User: How does this starting nanobody sit on its target, a thioesterase domain-containing protein from Pseudomonadota?

Target: MTGDTSPQTLIQTLGQHRLVLMEGGRAVIEYMAGMHMCHSGGVVQGGFVTGWIDAAMAHAVMSSAGRDVAPMSLDVKVSFFAPARPGLVVAEGWIEKGGKSTCFTEGVLRDGQGNVLAKASSTIRLIPLAKVEAGSRAALA

Starting design: QVQLQESGGGLVQAGGSLRLSCAASGSIDSTYLMGWYRQAPGKQREFVAISYLQTRYYAGSVKGRFTISRDNAKNTVYLQMNSLEPEDTAVYYCNVRGGADDYWGQGTQVTVSA

Here is the predicted structure of the unmutated complex.
């Protein structure tokens, strides 16, 4: 996209390629890692890895929580086992223990071959979507 | 523990069909994700298809030609491969995941001759 200065969505910034599944407390999201996400040496910055798995864990929560709430991550812990490199990566998240307003999730990042690159856990709170939308409108005003 | 046994591979002419099966033994249930990867000679292993609950998802290269299905009573996932091409020649691996569990089969060879 040479010369494109359009605002990018979160999905575009993270390089989301496809939402593979989002059902039954589990989500699988494909991302295309690019060179712009890498530090020297062609290894993806840990922040992108964290963002990918965090998104997958949040989607897993949304797969069970319905459309009237939004997930808010209270923490994310990531353990990095192997470098992520440009190309296809696949983030997977699932609910380990669910509750009415708080979910405990786990997640994993794999390469295109299915090898594990990183693992994560997160505590996610469910916030009514009406509150989130009202806050967004206020910020834009 | 879970053991996976793939079957149904073989030699077929281009345009032909094969049906792969992967039977899982041990403690799994209908909430496990079951799927297929493949590895052609000299290439990296690649995703083929996933079955999870109501979701069936396919790699672009096989969409429309391959169909994944499962029989939860038998803990078995199937891959119906139609309109096979020489480029589909590979070892096909079953993959089964549930929670943190991640199991792989030994693979079954599929060879598609021109």
């Amino acid at each position: 996209m040479t010369g494109d200065t359009s605002p990018q969505t979160l999905i575009q910034t993270l390089g989301q390629h496809r939402l593979v599944l989002m059902e039954g407390g589990r989500a699988v999201i494909e991302y295309m890692a690019g060179m712009h996400m890498c530090h020297s040496g062609g290894v993806v910055q840990g922040g992108f890895v964290t963002g990918w798995i965090d998104a997958a864990m949040a989607h897993a929560v949304m797969s069970s929580a319905g459309r009237d709430v939004a997930p808010m991550s209270l923490d994310v812990k990531v353990s990095f086992f192997a470098p992520a490199r440009p190309g296809l990566v696949v983030a997977e998240g699932w609910i380990e223990k669910g509750g009415k307003s708080t979910c405990f999730t786990e997640g994993v990042l794999r390469d295109g071959q299915g090898n594990v690159l990183a693992k994560a856990s997160s505590t996610i709170r469910l916030i009514p979507l009406a509150k989130v939308e009202a806050g967004s409108r206020a910020a834009l005003a | 523990q879970v053991q996976l046994q793939e079957s149904g591979g073989g030699l077929v002419q281009a345009g032909g069909s094969l049906r792969l099966s992967c039977a899982a033994s041990g403690s799994i249930d209908s909430t496990y994700l079951m799927g297929w990867y493949r590895q052609a000679p000299g290439k990296q292993r690649e995703f083929v298809a996933i079955s999870y609950l109501q979701t069936r998802y396919y790699a672009g290269s096989v969409k429309g030609r391959f169909t994944i299905s499962r029989d939860n009573a038998k803990n078995t996932v199937y891959l119906q491969m139609n309109s096979l091409e020489p480029e589909d020649t590979a070892v096909y691996y079953c993959n089964v995941r549930g929670g943190a569990d991640d199991y792989w089969g030994q693979g079954t060879q599929v060879t598609v001759s021109a």

Expert: It lies across the target's strands and adjoining loops. In CDR2, Tyr52 through Thr55 gather around target Glu23, while Tyr57 reaches target Arg18, Val20 and Glu30. In CDR3, Arg97 and Asp102 form salt bridges with target Glu92 and Arg110, respectively. Framework residues Tyr37, Gln44 and Arg45 meet the target loop around Gln113.

Numbering runs sequentially along each chain, without an antibody scheme. All structures and outcomes here come from computation, not from experiment.

User: What happens to the binder with Leu33→Phe, Tyr52→Asn and Gly98→Asp?

Expert: Computed binding goes down sharply. Tyr52 originally rests against target Leu21, Glu23 and Arg26 and hydrogen-bonds to the Gly24 backbone, while Leu33 and Gly98 only graze the target. Losing that ring may be costly, but the mutant has no reliable pose in which to check.

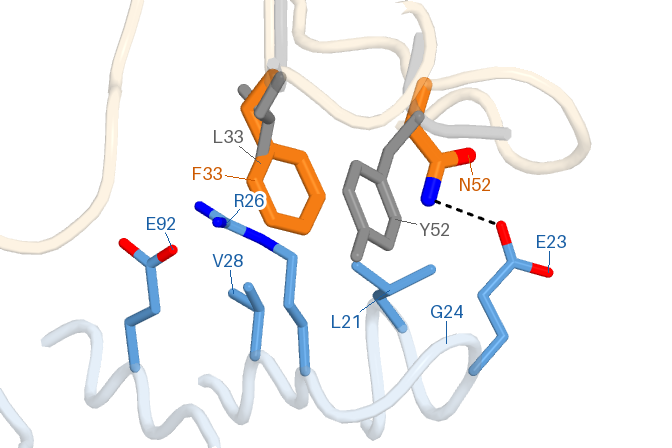
Leu33→Phe and Tyr52→Asn near target Leu21, Glu23 and Arg26, with old side chains gray, new ones orange and target residues blue. Dashes in these pictures mark polar contacts in a single prediction; the text counts only contacts that most of the models share.

User: What about Leu53→Lys, Tyr57→Gln and Gly99→Trp?

Expert: Predicted binding is much weaker than the start's, and the mutant's placement is uncertain. Glutamine may not replace Tyr57's broad contact with target Arg18 and Val20, and tryptophan may be awkward where CDR3 has a flexible glycine.

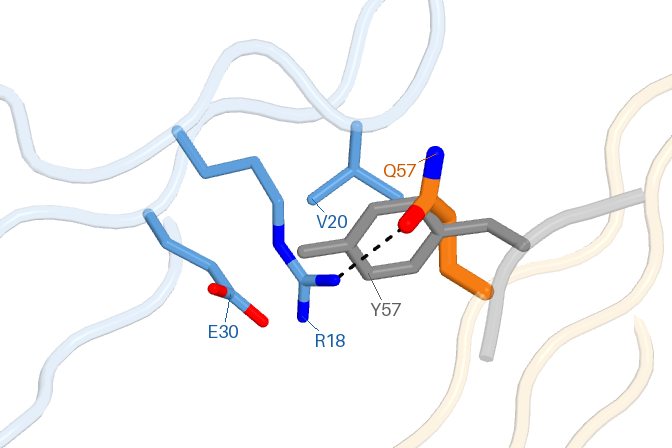
Tyr57→Gln beside target Arg18, Val20 and Glu30.

User: And Leu53→Arg, Gly99→Leu and Ala100→Ile?

Expert: Computed binding falls steeply, so the start remains the current lead. There, Leu53 touches target Glu23, while Gly99 and Ala100 skim target Trp94. Two adjacent branched side chains might strain CDR3, though no dependable structure shows this.

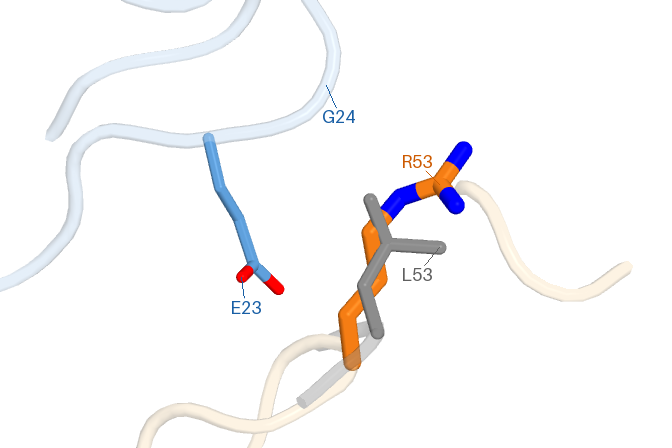
Leu53→Arg beside target Glu23 and Gly24.

User: How do Leu53→Arg, Ala100→Met and Asp102→Gln fare?

Expert: Predicted binding is stronger, and this mutant becomes the current lead with all three edits. Met100 reaches target Trp94, Val108 and Lys119, a largely nonpolar surface that alanine seems too short to cover. Arg53 keeps the contact with target Glu23 and adds Gly24. Gln102 trades the salt bridge for hydrogen bonds to target Arg110 and the Gly114 backbone. Binder Leu33 also settles against target Arg26. No single edit can be given the credit.

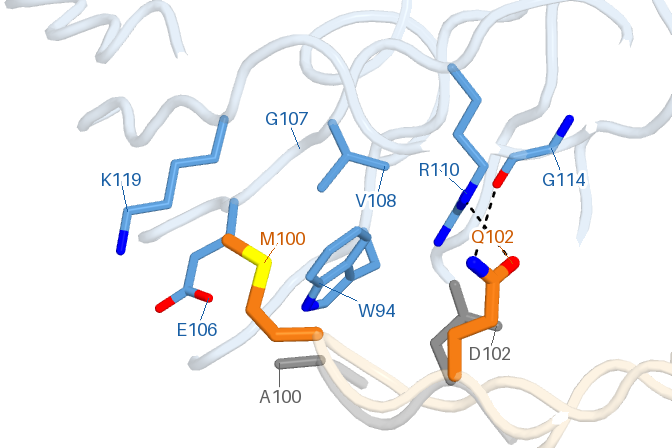
Ala100→Met and Asp102→Gln among target Trp94, Val108, Arg110, Gly114 and Lys119.

User: From there, what do Thr31→Arg, Arg53→Ser and Met100→Trp do?

Expert: Computed binding goes down. Trp100 gains target Ala120 and a hydrogen bond to Glu106 but loses Val108, and Arg31's backbone bonds to target Arg26. Meanwhile, Ser53 gives up target Gly24, and binder Arg45 stops packing against target Gln113. The losses may outweigh the gains, but the contacts leave that open.

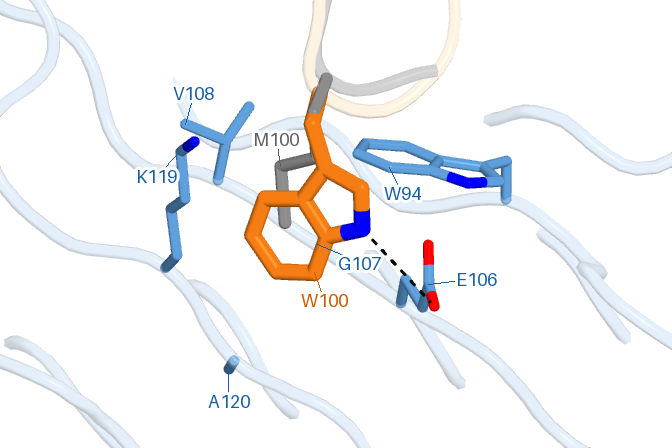
Met100→Trp near target Trp94, Glu106, Val108 and Lys119.

User: What follows from Thr31→Leu, Tyr52→Phe and Thr55→Ile?

Expert: Predicted binding is far weaker, with no trustworthy pose. Two hydroxyls disappear: in the current lead, Tyr52 bonds to the target's Gly24 backbone and Thr55 to its Glu23. Nonpolar replacements probably leave those polar groups less well satisfied.

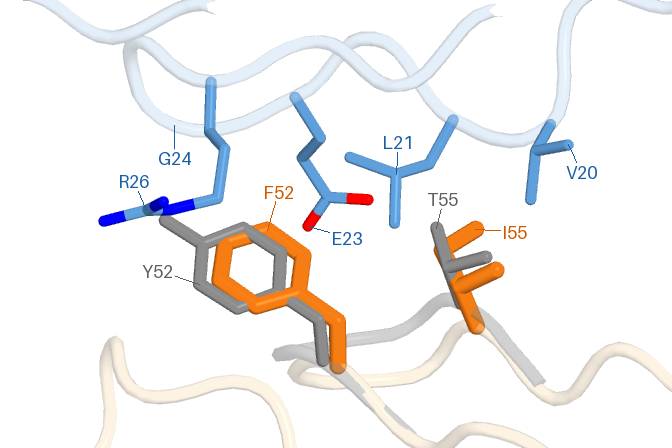
Tyr52→Phe and Thr55→Ile near target Leu21, Glu23 and Gly24.

User: How about Tyr57→Asn, Arg97→Trp and Met100→Leu?

Expert: Computed binding drops a long way. Tryptophan cannot reproduce Arg97's salt bridge with target Glu92, asparagine lacks Tyr57's reach, and leucine may fit against target Trp94 differently from methionine. These are inferences, since the mutant cannot be placed with confidence.

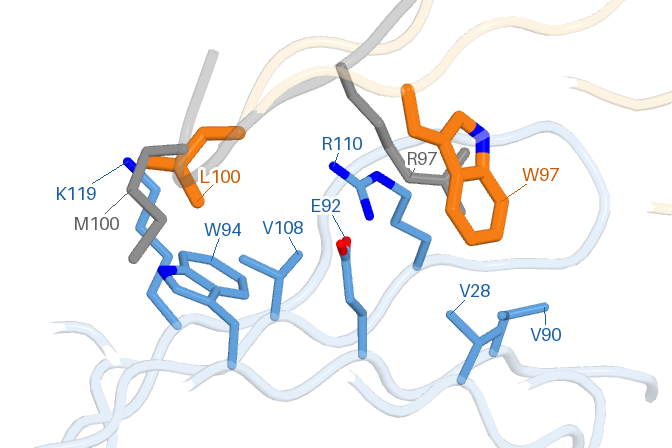
Met100→Leu and Arg97→Trp near target Glu92, Trp94, Val108 and Arg110.

User: What is the effect of Ile50→Leu, Gln54→Asn and Gly99→Arg?

Expert: Predicted binding weakens greatly. Leu50 stays peripheral, and Asn54 keeps the backbone hydrogen bond to target Glu23. Arg99 lies against target Trp94 and bonds to the Ile95 backbone, and binder Gly98 gains a bond to target Arg26. However, Met100 loses target Val108 and Lys119, and Leu33 loses target Arg26. The arginine appears to pull CDR3 away from more useful packing.

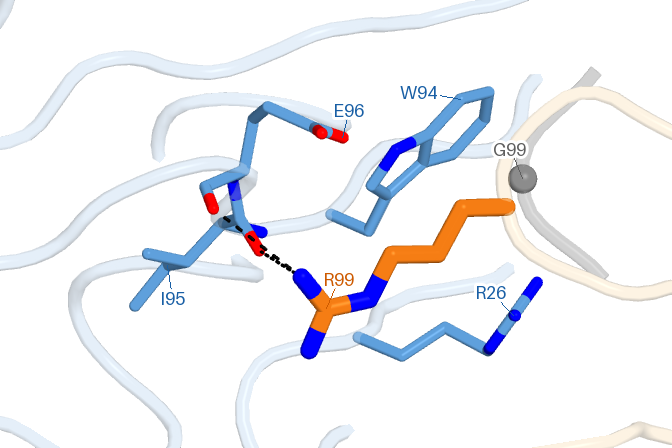
Gly99→Arg near target Arg26, Trp94 and Ile95.

User: And Thr31→Ser, Leu33→Val and Arg53→Lys?

Expert: Computed binding goes down heavily, conservative as these edits are. Shorter side chains might lose Leu33's contact with target Arg26 and Arg53's with target Glu23 and Gly24. Without a credible pose, the size of the drop is unexplained.

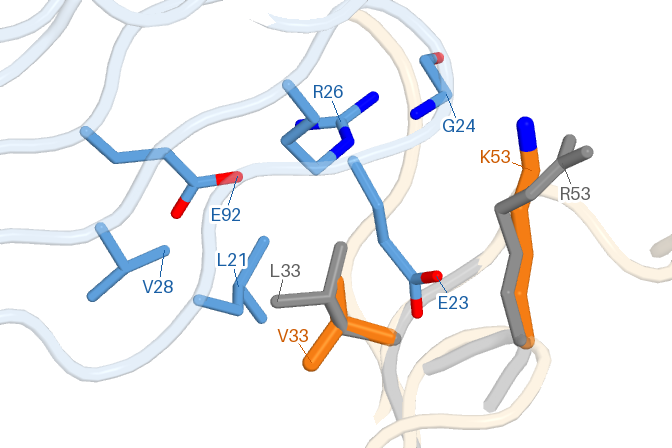
Leu33→Val and Arg53→Lys, laid onto the earlier design's pose, near target Glu23, Gly24 and Arg26.

User: What do Leu33→Asp, Thr55→Val and Tyr57→Gln give?

Expert: Much weaker predicted binding, and no settled pose. Valine resembles threonine in shape but cannot make its side-chain hydrogen bond to target Glu23. The ring lying on target Arg18 and Val20 goes too. Any attraction between Asp33 and target Arg26 seems insufficient to compensate.

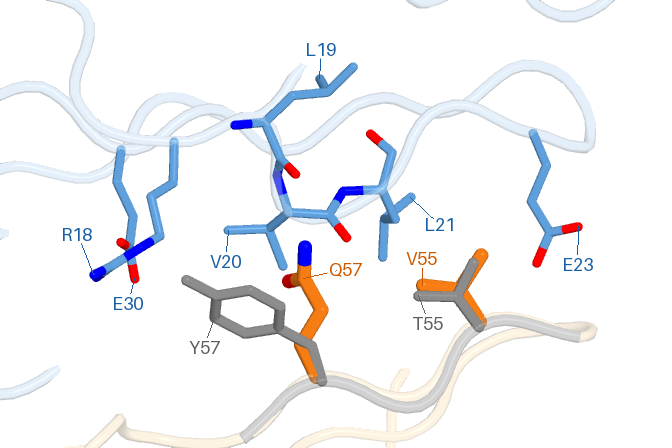
Tyr57→Gln and Thr55→Val, laid onto the earlier design's pose, near target Arg18, Val20, Glu23 and Glu30.

User: What about Thr31→Pro, Leu33→Lys and Tyr57→His?

Expert: Computed binding falls far below the current lead's. Lys33 would put a positive charge beside target Arg26, proline could distort CDR1, and histidine may not reach target Glu30. The modelled complex is too uncertain to separate these possibilities.

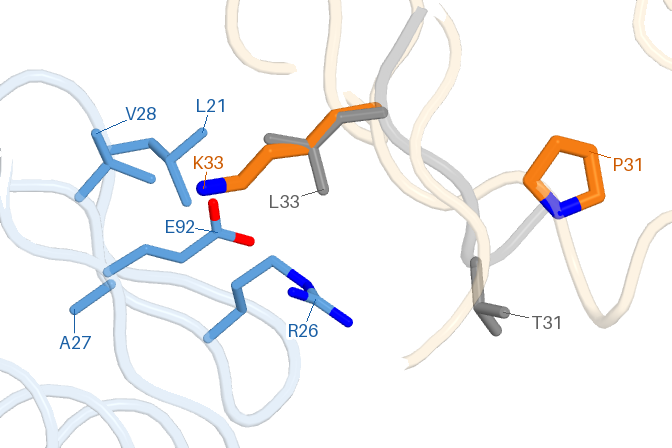
Leu33→Lys and Thr31→Pro, laid onto the earlier design's pose, near target Leu21, Arg26 and Val28.

User: How do Ile50→Leu, Gln54→Ser and Met100→Tyr fare?

Expert: Computed binding goes up, and all three edits carry forward into the current lead. Tyr100 still covers target Trp94, Val108 and Lys119 and adds hydrogen bonds to Glu106 and the Ala120 backbone. A ring tipped with a hydroxyl seems to suit this nonpolar patch and its polar rim. Ser54 keeps the backbone bond to target Glu23 and adds one from its side chain, while Leu50 only brushes target Val20 and Leu21. Tyr100 and Ser54 are both plausible contributors.

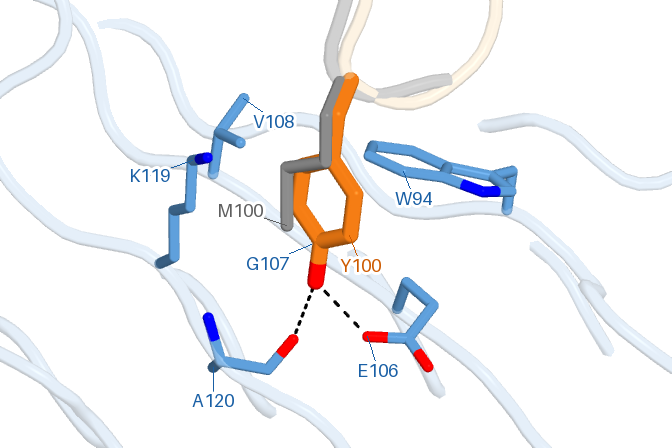
Met100→Tyr among target Trp94, Glu106, Val108, Lys119 and Ala120.

User: From there, what do Tyr52→Trp, Arg53→Leu and Tyr100→Trp do?

Expert: Predicted binding is weaker. Trp100 covers the same patch but exchanges the bonds to target Glu106 and Ala120 for one to the Gly107 backbone. Trp52 bonds to the target backbone at Glu23 instead of Gly24, and Leu53 loses touch with that glycine. The larger rings seem to fit, perhaps with poorer polar matches.

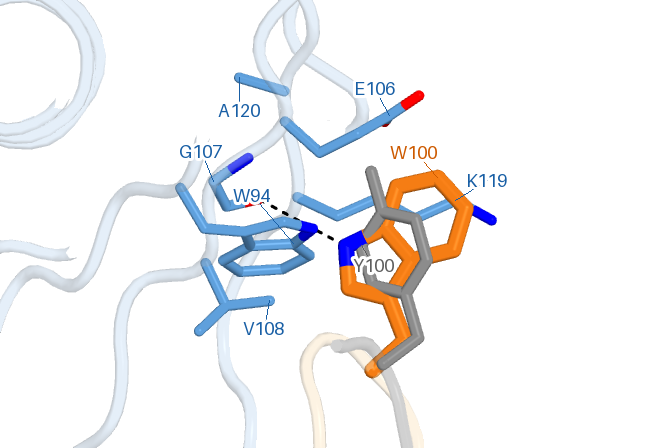
Tyr100→Trp near target Trp94, Glu106, Gly107 and Ala120.

User: And Arg53→Asn, Tyr57→Glu and Gly99→Ser?

Expert: Computed binding goes down sharply, and the nanobody adopts a different pose. Glu57 now forms a salt bridge with target Arg67, Ser99 bonds to target His59 and the Ala55 backbone, and Asn53 makes only glancing contact. In the earlier pose, Glu57 would face the like charge of target Glu30, which may encourage the move.

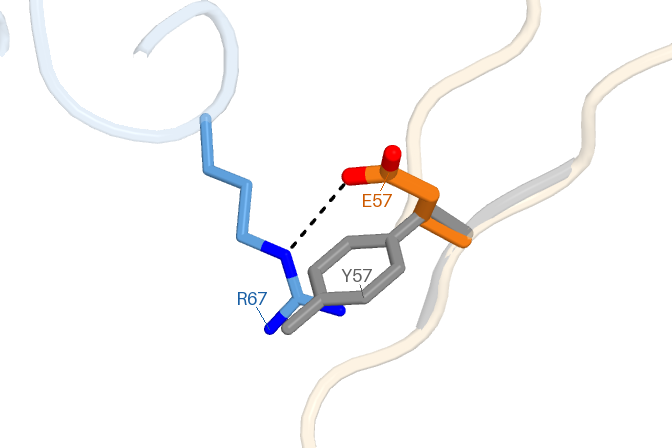
Tyr57→Glu beside target Arg67, with the old binder laid onto the new pose.

User: What happens with Tyr52→Phe, Arg97→Gly and Tyr100→Gly?

Expert: This mutant is predicted to bind far more weakly. Gly97 has no lasting contact, so the salt bridge to target Glu92 is gone, and Gly100 scarcely reaches target Trp94 and Lys119. Phe52 keeps its packing but loses the bond to target Gly24. Gln102 gains packing against target Arg110, apparently little compensation for two missing CDR3 side chains.

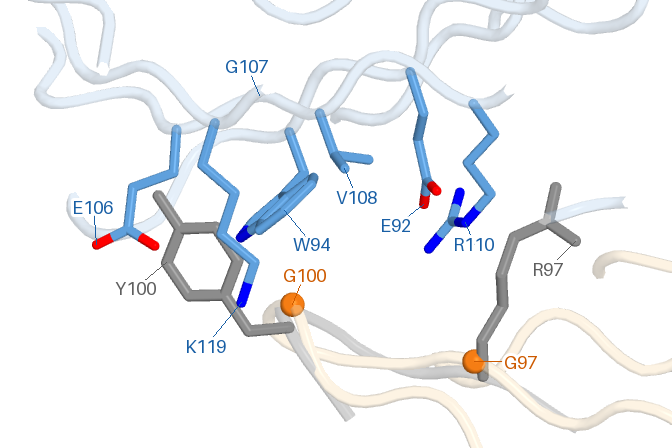
Tyr100→Gly and Arg97→Gly near target Glu92, Trp94, Arg110 and Lys119.

User: How about Ser54→Trp, Tyr57→Trp and Tyr100→Val?

Expert: There is a large fall in computed binding. Val100 retains only target Trp94. Trp57 still lies on target Arg18 and Val20 but loses Glu30. Trp54 keeps just the backbone bond to target Glu23, and binder Arg53 no longer packs against that glutamate. Each edit removes a hydroxyl from an acidic partner, which probably adds to the cost of the lost packing.

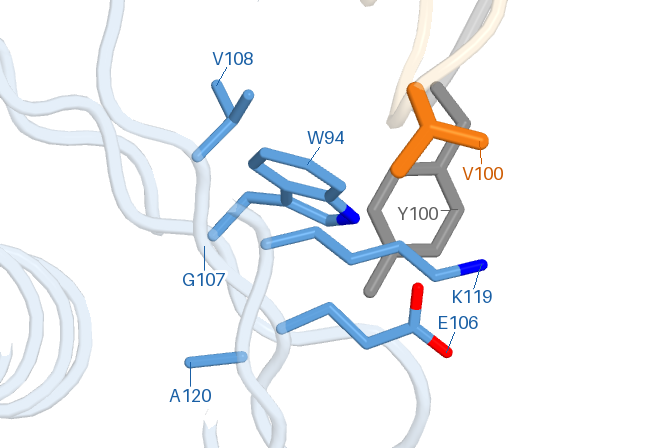
Tyr100→Val near target Trp94, Glu106, Val108 and Lys119.

User: What do Tyr52→Phe, Arg53→Ala and Gln102→Glu do?

Expert: Predicted binding is much weaker. Glu102 forms a salt bridge with target Arg110 but drops the bond to Gly114, and binder Gln44 gains a bond to target Gln113. Phe52 and Ala53 both lose target Gly24. Although unedited, Tyr100 loses its packing against target Trp94, Val108 and Lys119, suggesting that CDR3 shifts unfavorably.

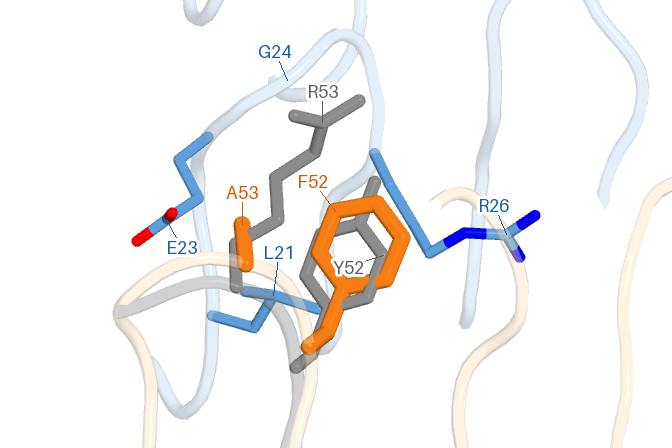
Tyr52→Phe and Arg53→Ala near target Leu21, Glu23, Gly24 and Arg26.

User: Which design comes out best overall?

Expert: The one that differs from the start by Ile50→Leu, Leu53→Arg, Gln54→Ser, Ala100→Tyr and Asp102→Gln. Its predicted binding is far stronger than the start's, and its interface is modelled with confidence.

Final design: QVQLQESGGGLVQAGGSLRLSCAASGSIDSTYLMGWYRQAPGKQREFVALSYRSTRYYAGSVKGRFTISRDNAKNTVYLQMNSLEPEDTAVYYCNVRGGYDQYWGQGTQVTVSA

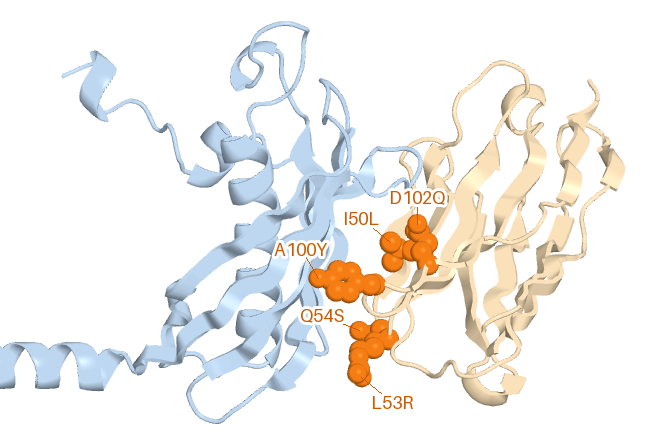
The whole final complex, with the target pale blue, the binder pale orange and side chains that differ from the start as orange spheres.

User: So what does this target want from a binder?

Expert: The edits come in groups, so preferences at single positions are inferred. In CDR3, the predictions favor a side chain at 100 that covers target Trp94, Val108 and Lys119, especially tyrosine, which also bonds to target Glu106 and Ala120. Around it they favor Arg97 for target Glu92, a flexible Gly99, and a neutral, polar Gln102 for target Arg110 and Gly114.

In CDR2, they favor hydroxyl-bearing rings at 52 and 57, which pack on the strands while bonding to target Gly24 and Glu30, respectively. Target Glu23 appears best served by small hydroxyl side chains at 54 and 55, with arginine alongside at 53. The best design also keeps Leu33 and the framework contacts around target Gln113.

The predictions argue against stripping those hydroxyls, shrinking 97 or 100, enlarging 99, or placing a charge at 33 or an acid at 57. They also disfavor new salt bridges or hydrogen bonds that come at the expense of position 100's packing across the target's Trp94, Val108 and Lys119.